# An antibody on the tyrosine-rich face of a Sel1 repeat protein

The surface covered by this antibody Fv was a helical patch rich in tyrosines, with a histidine and a short loop alongside. It belonged to a Sel1 repeat-containing protein from Lonepinella koalarum. Nothing here was measured in the lab: structures and binding effects alike were computed.

Target sequence: MLKKLLLVTMIGLSFSISIYANEIDDLMVKAEQGDEQALFDLALKYYHGDGVKQAYKQATYWYQQAAEQGVRN

Starting antibody: VH: EVQLVESGGGLVQPGGSLRLSCVASGFTFSDYGMNWVRQAPGKGLEWLSYISYDGSNIYYADSVKGRFTISRDNAKNSMYLQMNSLRAEDTAVYYCVRSYGKNDDDDVRGDLLSWGQGTLVTVSS VL: DIVMTQSPLSLPVTPGEPASISCRSSQSLKKDVFTFLDWYLQKPGQSPQLLIYLVSFRASGVPDRFSGSGSGTDFTLKISRVEAEDVGVYYCMQNLDLITFGQGTRLEIK

This is the structural model for those sequences.
Amino acid sequence: MLKKLLLVTMIGLSFSISIYANEIDDLMVKAEQGDEQALFDLALKYYHGDGVKQAYKQATYWYQQAAEQGVRN
Amino acid sequence: EVQLVESGGGLVQPGGSLRLSCVASGFTFSDYGMNWVRQAPGKGLEWLSYISYDGSNIYYADSVKGRFTISRDNAKNSMYLQMNSLRAEDTAVYYCVRSYGKNDDDDVRGDLLSWGQGTLVTVSS
Amino acid sequence: DIVMTQSPLSLPVTPGEPASISCRSSQSLKKDVFTFLDWYLQKPGQSPQLLIYLVSFRASGVPDRFSGSGSGTDFTLKISRVEAEDVGVYYCMQNLDLITFGQGTRLEIK
């Protein structure tokens, strides 16, 4: 799990701040791009309520998308 | 760390009653469905009952329906099993078990994620 | 009720060797896109723990030497190389319609 990435640059007293990555957001991006493993992983997150509220209908949707993607691959 | 601690087990005569308690910690109790599962000495596992996160959906195995009542008090992080009309075959270790979170569907489909250590109930003359 | 039948009920294994446990359900466990079959392990003196869910997905912390497979009514749990810590009773479980367990398979080191 990617918890946080904080980048601090002290050159000339300047600072830069990296955006914190969210595992669900990362999975969603990959899933929308058709990544089969990300589609399964996202489905299981909804199936168990891990990082999202548990939602059987959402889990079903993403799992079906993963299965359909596996056929197209 | 998830903890489930059962209490209320003991020796009781046939026809008697007991009330089991389970106190939860280390997670948001009101987000999860809960179960009772028992194991008679030297025997396998038998699921008994489920109660949804808000108490709105309750299911029982046929072996205990009408005799046992599951309930929960989310303010106290507690689940209960009221056992009436106890029989010798109810002798077992009773486990408090957390399911995964609430389900959109009314069916019982929770995986049995976290288990307590169990409390022994002995029904004997 | 959906009846779950395991075989064998007793499984003596030499450390380092593979092991295989079968589970059969009295009806299909598939609904929608999911097949509702879990495996649980009860080590000596301990409470049961989730091992495999939805036929083939390992629970958190479960070593990859454990794998589940099957479809419809026939399911298999495999251990590629049995270790001493794998001793215990293995239960299959369906959660499609209420919950029922198989009888258990006792895995022992011989």
């Amino acid at each position: 799990m990617l918890k946080k990435l904080l980048l601090v640059t002290m050159i000339g007293l300047s600072f830069s701040i990296s955006i914190y990555a969210n595992e669900i957001d990362d999975l969603m991006v990959k899933a929308e791009q058709g990544d089969e493993q990300a589609l399964f992983d996202l489905a299981l997150k909804y199936y168990h309520g891990d990082g999202v509220k548990q939602a059987y209908k959402q889990a079903t949707y993403w799992y079906q998308q993963a299965a359909e993607q596996g056929v197209r691959n | 760390e998830v903890q489930l601690v059962e209490s209320g087990g003991g020796l009781v005569q046939p026809g008697g009653s007991l009330r089991l308690s389970c106190v939860a910690s280390g997670f948001t109790f009101s987000d999860y469905g809960m179960n009772w599962v028992r194991q008679a000495p030297g025997k396998g596992l038998e699921w008994l009952s489920y109660i949804s996160y808000d108490g709105s959906n309750i299911y029982y195995a046929d072996s205990v329906k009408g005799r046992f009542t599951i309930s929960r008090d989310n303010a106290k992080n507690s689940m209960y099993l009221q056992m009436n009309s106890l029989r010798a075959e109810d002798t077992a270790v009773y486990y408090c078990v957390r399911s995964y979170g609430k389900n959109d569907d009314d069916d019982v489909r929770g995986d049995l994620l976290s288990w307590g250590q169990g409390t022994l109930v002995t029904v004997s003359s | 009720d959906i009846v779950m039948t395991q075989s064998p009920l007793s499984l003596p294994v030499t450390p380092g060797e593979p092991a295989s446990i079968s589970c059969r359900s009295s009806q299909s466990l598939k609904k929608d896109v999911f097949t509702f079959l879990d495996w649980y392990l009860q080590k000596p003196g301990q409470s049961p723990q989730l091992l495999i869910y939805l036929v083939s997905f390992r629970a958190s912390g479960v070593p990859d030497r454990f794998s589940g497979s099957g479809s419809g009514t026939d399911f298999t749990l495999k251990i590629s190389r049995v270790e001493a810590e794998d001793v215990g009773v293995y239960y299959c479980m369906q959660n499609l319609d209420l919950i029922t367990f198989g009888q258990g398979t006792r895995l022992e080191i011989k």

HC and LC mark the antibody's heavy and light chains, each numbered sequentially rather than by an antibody convention. At the start, LC Val33, Phe34 and Phe36 of CDR-L1 lay across the target's tyrosines, while HC Tyr100 and Asp111 of CDR-H3 met target His48. Each variant was built on and compared with the best design so far, called the parent.

## CDR-H3 beside the target's histidine

With HC Tyr100Thr and HC Gly101Asp, predicted affinity increased. The tyrosine had rested against target His48; the smaller threonine kept that contact and also reached target Gln54. HC Asp101, like the glycine, only grazed Gln54, and LC Tyr53 gained a contact with target Leu44. Less bulk may have let the loop settle closer, though neither substitution was tested alone. This variant became the parent.

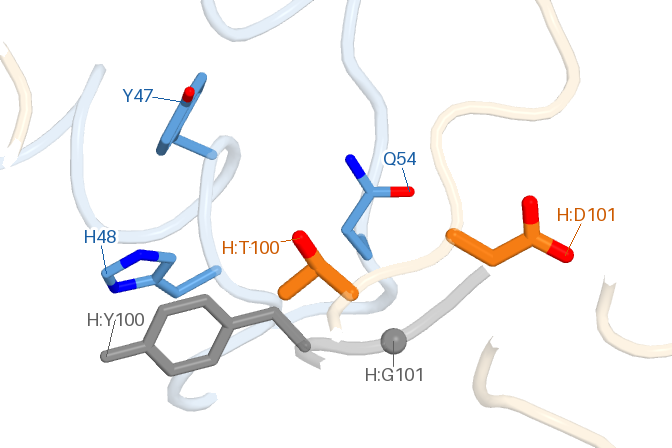
HC Tyr100Thr and HC Gly101Asp, with old side chains in gray, new ones in orange, and target Tyr47, His48 and Gln54 in blue. Each close-up shows one of several predicted models, with close polar atoms joined by dashes; the discussion ignores those that don't recur across predictions.

## CDR-L1 on the helical face

Pairing HC Leu113Asn with LC Val33Asp made predicted affinity far lower. The leucine had touched target His48, and the valine had nestled among target Thr60, Tyr63 and Gln64. The variant could not be placed reliably on the target, so its contacts were unknown. Both substitutions put polar groups at nonpolar contacts, where shedding water was probably costly. The parent stayed.

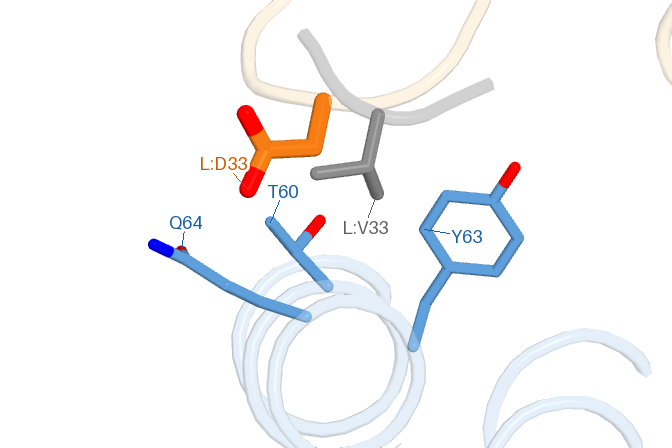
LC Val33Asp beside target Thr60, Tyr63 and Gln64.

A variant carrying HC Thr100Arg and LC Phe34Leu was predicted to bind much more weakly and was dropped. The phenylalanine had spanned target Tyr47, Tyr56, Ala59, Thr60 and Tyr63. No dependable complex emerged. Leucine may have filled that aromatic site poorly, or the long arginine may have crowded target His48 and Gln54.

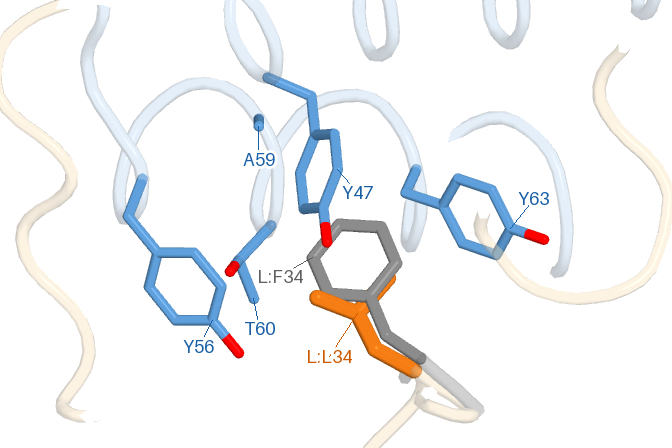
LC Phe34Leu, overlaid on the parent's pose, with target Tyr47, Tyr56, Ala59, Thr60 and Tyr63.

## CDR-L2 and the middle of CDR-H3

After HC Asp105Leu and LC Phe57Asn, predicted affinity was higher. The aspartate had lain against target Tyr56, whereas the leucine met target Tyr47 and Gln54, plausibly offering a better nonpolar partner for a ring. LC position 57 kept target Leu44 and traded Tyr63 for Phe40. The backbone of HC Lys102 also gained a hydrogen bond to target Gln54. Either substitution could have been responsible, and both passed into the new parent.

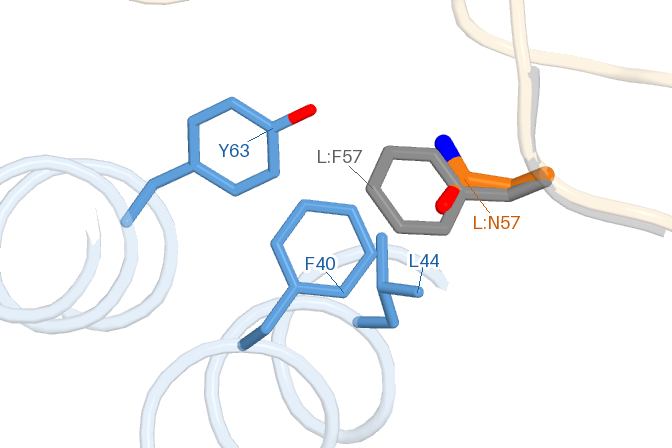
LC Phe57Asn near target Phe40, Leu44 and Tyr63.

HC Asp101Ile with LC Asn57Lys sharply decreased predicted affinity. Where the aspartate had only brushed target Gln54, isoleucine leaned on target Tyr47. The lysine kept target Leu44 and touched Tyr63 instead of Phe40. These contacts did not readily explain so large a loss, and neither substitution was kept.

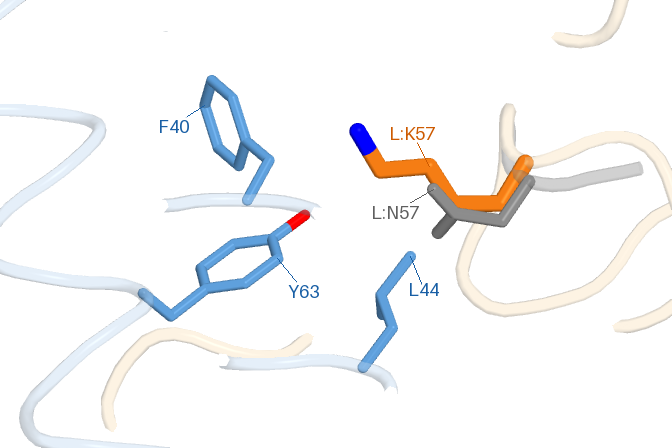
LC Asn57Lys with target Phe40, Leu44 and Tyr63.

## CDR-H3 and CDR-L1 across the aromatic patch

Combining HC Thr100Tyr and LC Phe34Val gave much lower predicted affinity, so the parent stood. Its threonine touched target His48 and by now made a backbone hydrogen bond to target Gln54; the variant had no trustworthy binding arrangement. Because the starting design had accommodated HC Tyr100, suspicion fell more on the valine, which seemed too small to bridge the target's tyrosines.

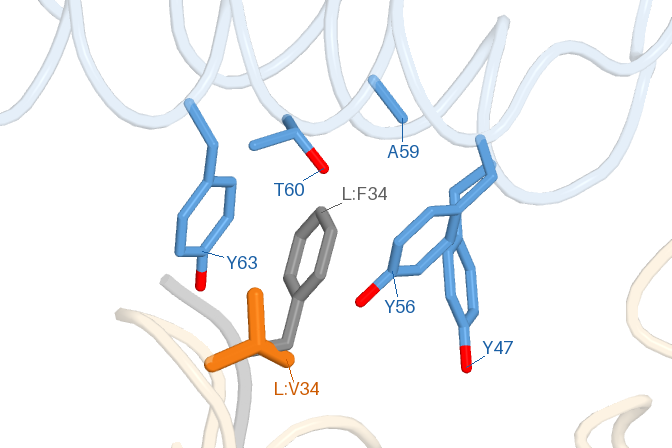
LC Phe34Val, superimposed on the parent's pose, among target Tyr47, Tyr56, Ala59, Thr60 and Tyr63.

When HC Thr100Asn accompanied HC Asp111Tyr, predicted affinity fell steeply. Both original residues had engaged target His48, the aspartate through a hydrogen bond. The new contacts could not be established, but a bulky phenol was probably a poor replacement for a carboxylate beside histidine. The variant was set aside.

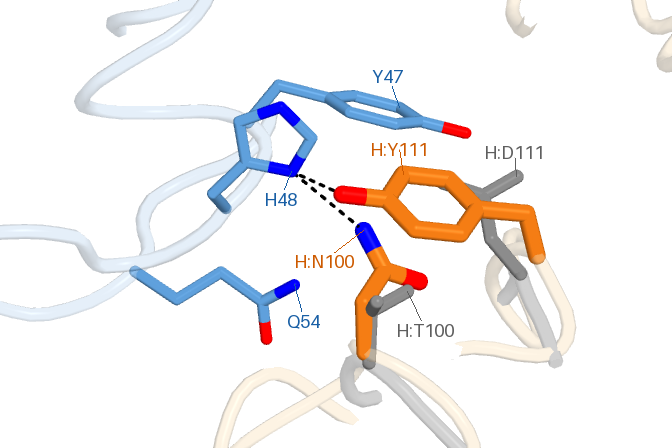
HC Thr100Asn and HC Asp111Tyr near target Tyr47, His48 and Gln54.

The HC Leu105Val and LC Val33Arg variant was predicted to bind far more weakly and went no further. Its position on the target was uncertain. Shortening the leucine may have cost contact with target Tyr47 and Gln54, while arginine may have overfilled the site at target Thr60, Tyr63 and Gln64. Both signs of charge had now fared badly at LC position 33, though never in isolation.

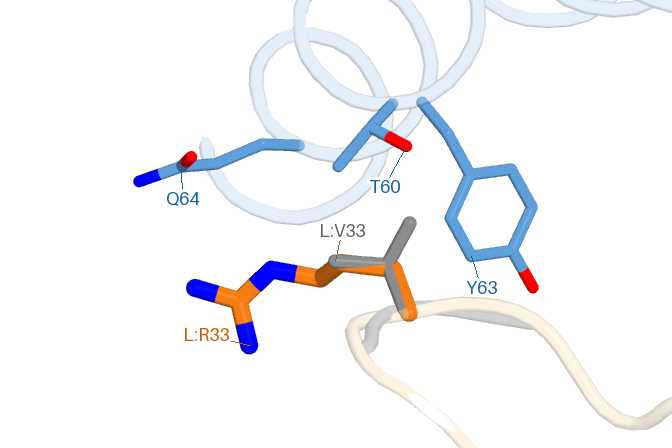
LC Val33Arg beside target Thr60, Tyr63 and Gln64.

## The target's loop and the neighboring helix

HC Lys102Arg plus LC Lys31Tyr lowered predicted affinity greatly. HC Lys102 had hydrogen-bonded to the backbone of target Gly49 and, through its own backbone, to target Gln54. Arginine lay against target Tyr56 instead, while LC position 31 only skimmed that ring before and after. The lost bonds were the likelier cause, suggesting that matching lysine's charge was not enough. The parent was retained.

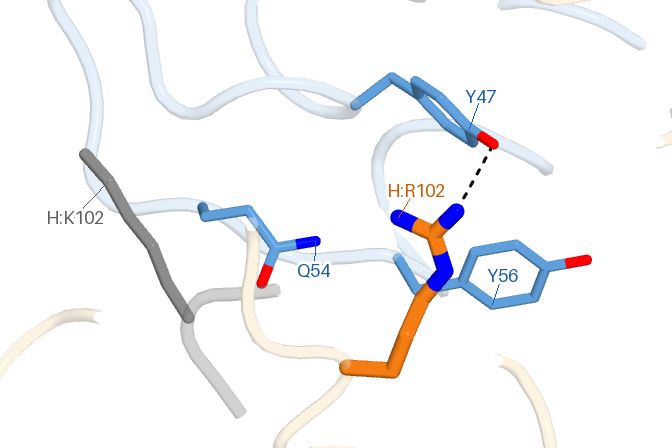
HC Lys102Arg, with the parent overlaid on the variant's pose, near target Tyr47, Gln54 and Tyr56.

With HC Asp111Leu and LC Leu54Lys, predicted binding was much weaker, and the pair was discarded. No convincing complex was modelled. A leucine side chain could not reproduce the aspartate's hydrogen bond to target His48, and lysine brought charge to a nonpolar contact with target Tyr47. Either might have accounted for the drop.

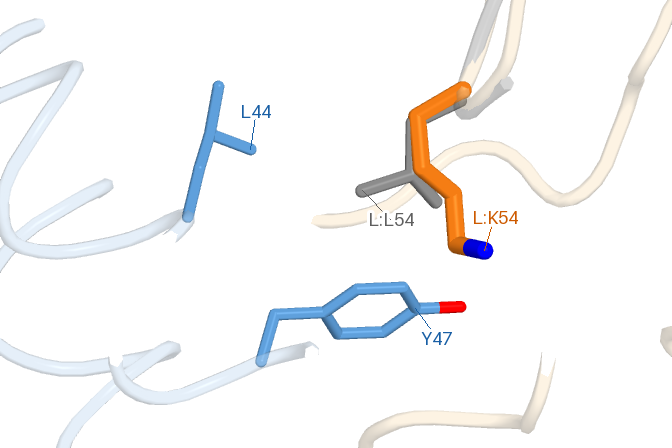
LC Leu54Lys, placed on the parent's pose, with target Leu44 and Tyr47.

HC Asp104Ser and LC Asp32Met together produced a large decrease in predicted affinity. HC Asp104 had lain along target Gln54 and Ala55, its backbone hydrogen-bonding to Gln54 and to the backbone of target Tyr56. Serine retained only a packing contact with Gln54. LC Asp32 had touched and hydrogen-bonded to Tyr56, whereas methionine found no lasting partner, and LC Phe36 lost that ring too. The hold on Tyr56 seemed to loosen from both chains, and the parent remained.

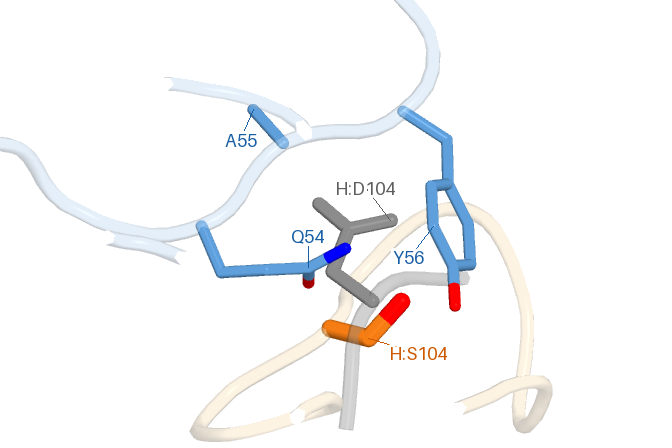
HC Asp104Ser beside target Gln54, Ala55 and Tyr56.

Coupled instead with LC Tyr53His, HC Asp104Ser gave far lower predicted affinity and was not adopted. LC Tyr53, a framework residue, had rested on target Tyr47 and His48, which a smaller, more polar ring might cover less well. With no reliable model of the complex, its share of the loss could not be separated from the serine's.

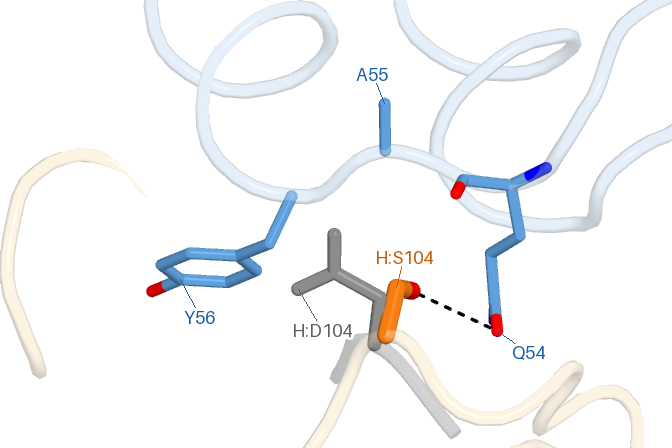
HC Asp104Ser in this pairing, with target Gln54, Ala55 and Tyr56.

## Contacts around target Tyr47 and Tyr56

Introducing LC Tyr53Asp and LC Asn57Asp decreased predicted affinity substantially, leaving the parent in place. Both aspartates hydrogen-bonded to target His48, but LC position 53 lost target Tyr47 and position 57 lost target Phe40. Meanwhile, HC Thr100 and HC Asp111 let go of His48. The new bonds apparently came at the expense of existing contacts.

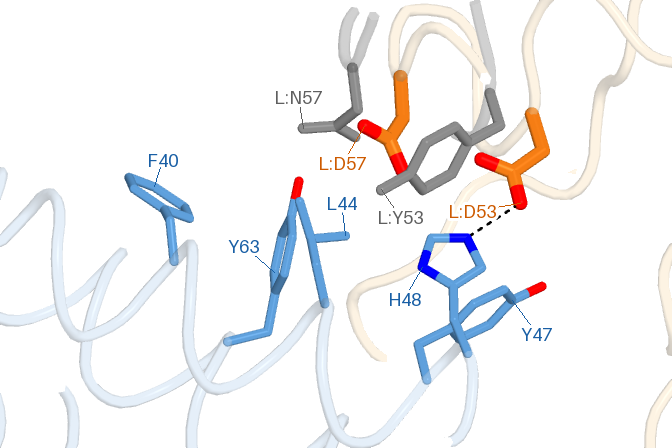
LC Tyr53Asp and LC Asn57Asp with target Phe40, Leu44, Tyr47, His48 and Tyr63.

For LC Phe36Leu with LC Leu54Asn, predicted affinity was much lower. Both original side chains had pressed on target Tyr47, and the phenylalanine also on Tyr56. The variant's placement was unresolved, but thinner nonpolar cover over those rings was a plausible cause. Neither substitution was carried forward.

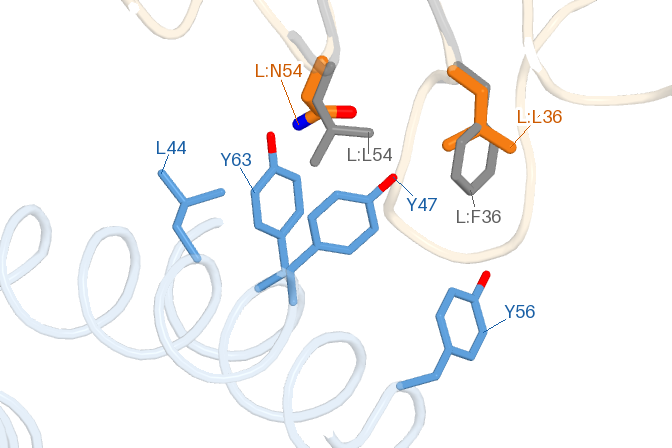
LC Leu54Asn and LC Phe36Leu, overlaid on the parent's pose, with target Leu44, Tyr47, Tyr56 and Tyr63.

A variant with HC Asp104His and LC Asp32Ala was predicted to bind far more weakly and did not replace the parent. Its contacts could not be read with confidence. Alanine lacked the carboxylate that had bonded to target Tyr56, and histidine may have disturbed the backbone pairing along target Gln54 to Tyr56.

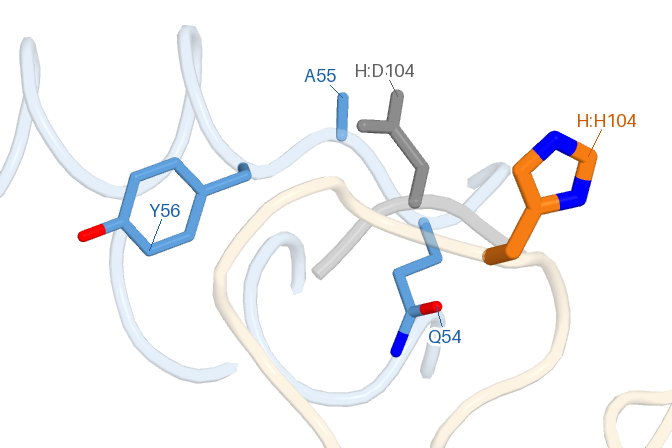
HC Asp104His, superimposed on the parent's pose, beside target Gln54, Ala55 and Tyr56.

## The whole interface

The best design carried HC Tyr100Thr, HC Gly101Asp, HC Asp105Leu and LC Phe57Asn. It was predicted to bind far more tightly than the starting antibody, with a confidently modelled interface.

Final antibody: VH: EVQLVESGGGLVQPGGSLRLSCVASGFTFSDYGMNWVRQAPGKGLEWLSYISYDGSNIYYADSVKGRFTISRDNAKNSMYLQMNSLRAEDTAVYYCVRSTDKNDLDDVRGDLLSWGQGTLVTVSS VL: DIVMTQSPLSLPVTPGEPASISCRSSQSLKKDVFTFLDWYLQKPGQSPQLLIYLVSNRASGVPDRFSGSGSGTDFTLKISRVEAEDVGVYYCMQNLDLITFGQGTRLEIK

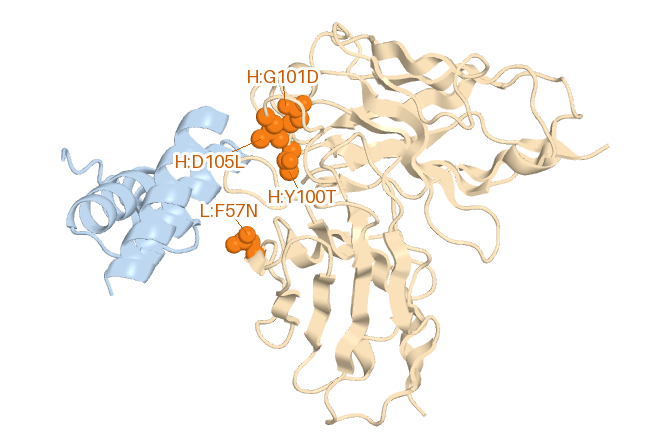
The final complex, with the target in pale blue, the antibody in pale orange and side chains that differ from the start as orange spheres.

Because substitutions came in pairs, the preferences at single positions remained inferences. On the target's helical face, the predictions favored aromatic rings at LC positions 34, 36 and 53, with nonpolar LC Val33 and Leu54 alongside. Neutral LC Asn57 suited the edge at target Phe40 and Leu44.

Around target His48 and the adjoining loop, they favored compact HC Thr100, nonpolar HC Leu105 and well-placed hydrogen bonds: HC Asp111 to target His48, LC Asp32 to target Tyr56, and HC Lys102 and Asp104 along target Gly49, Gln54 and Tyr56, largely through backbone atoms. The predictions argued against shrinking those three LC rings, adding charge at LC positions 33, 53, 54 or 57, and replacing the residues that made those hydrogen bonds.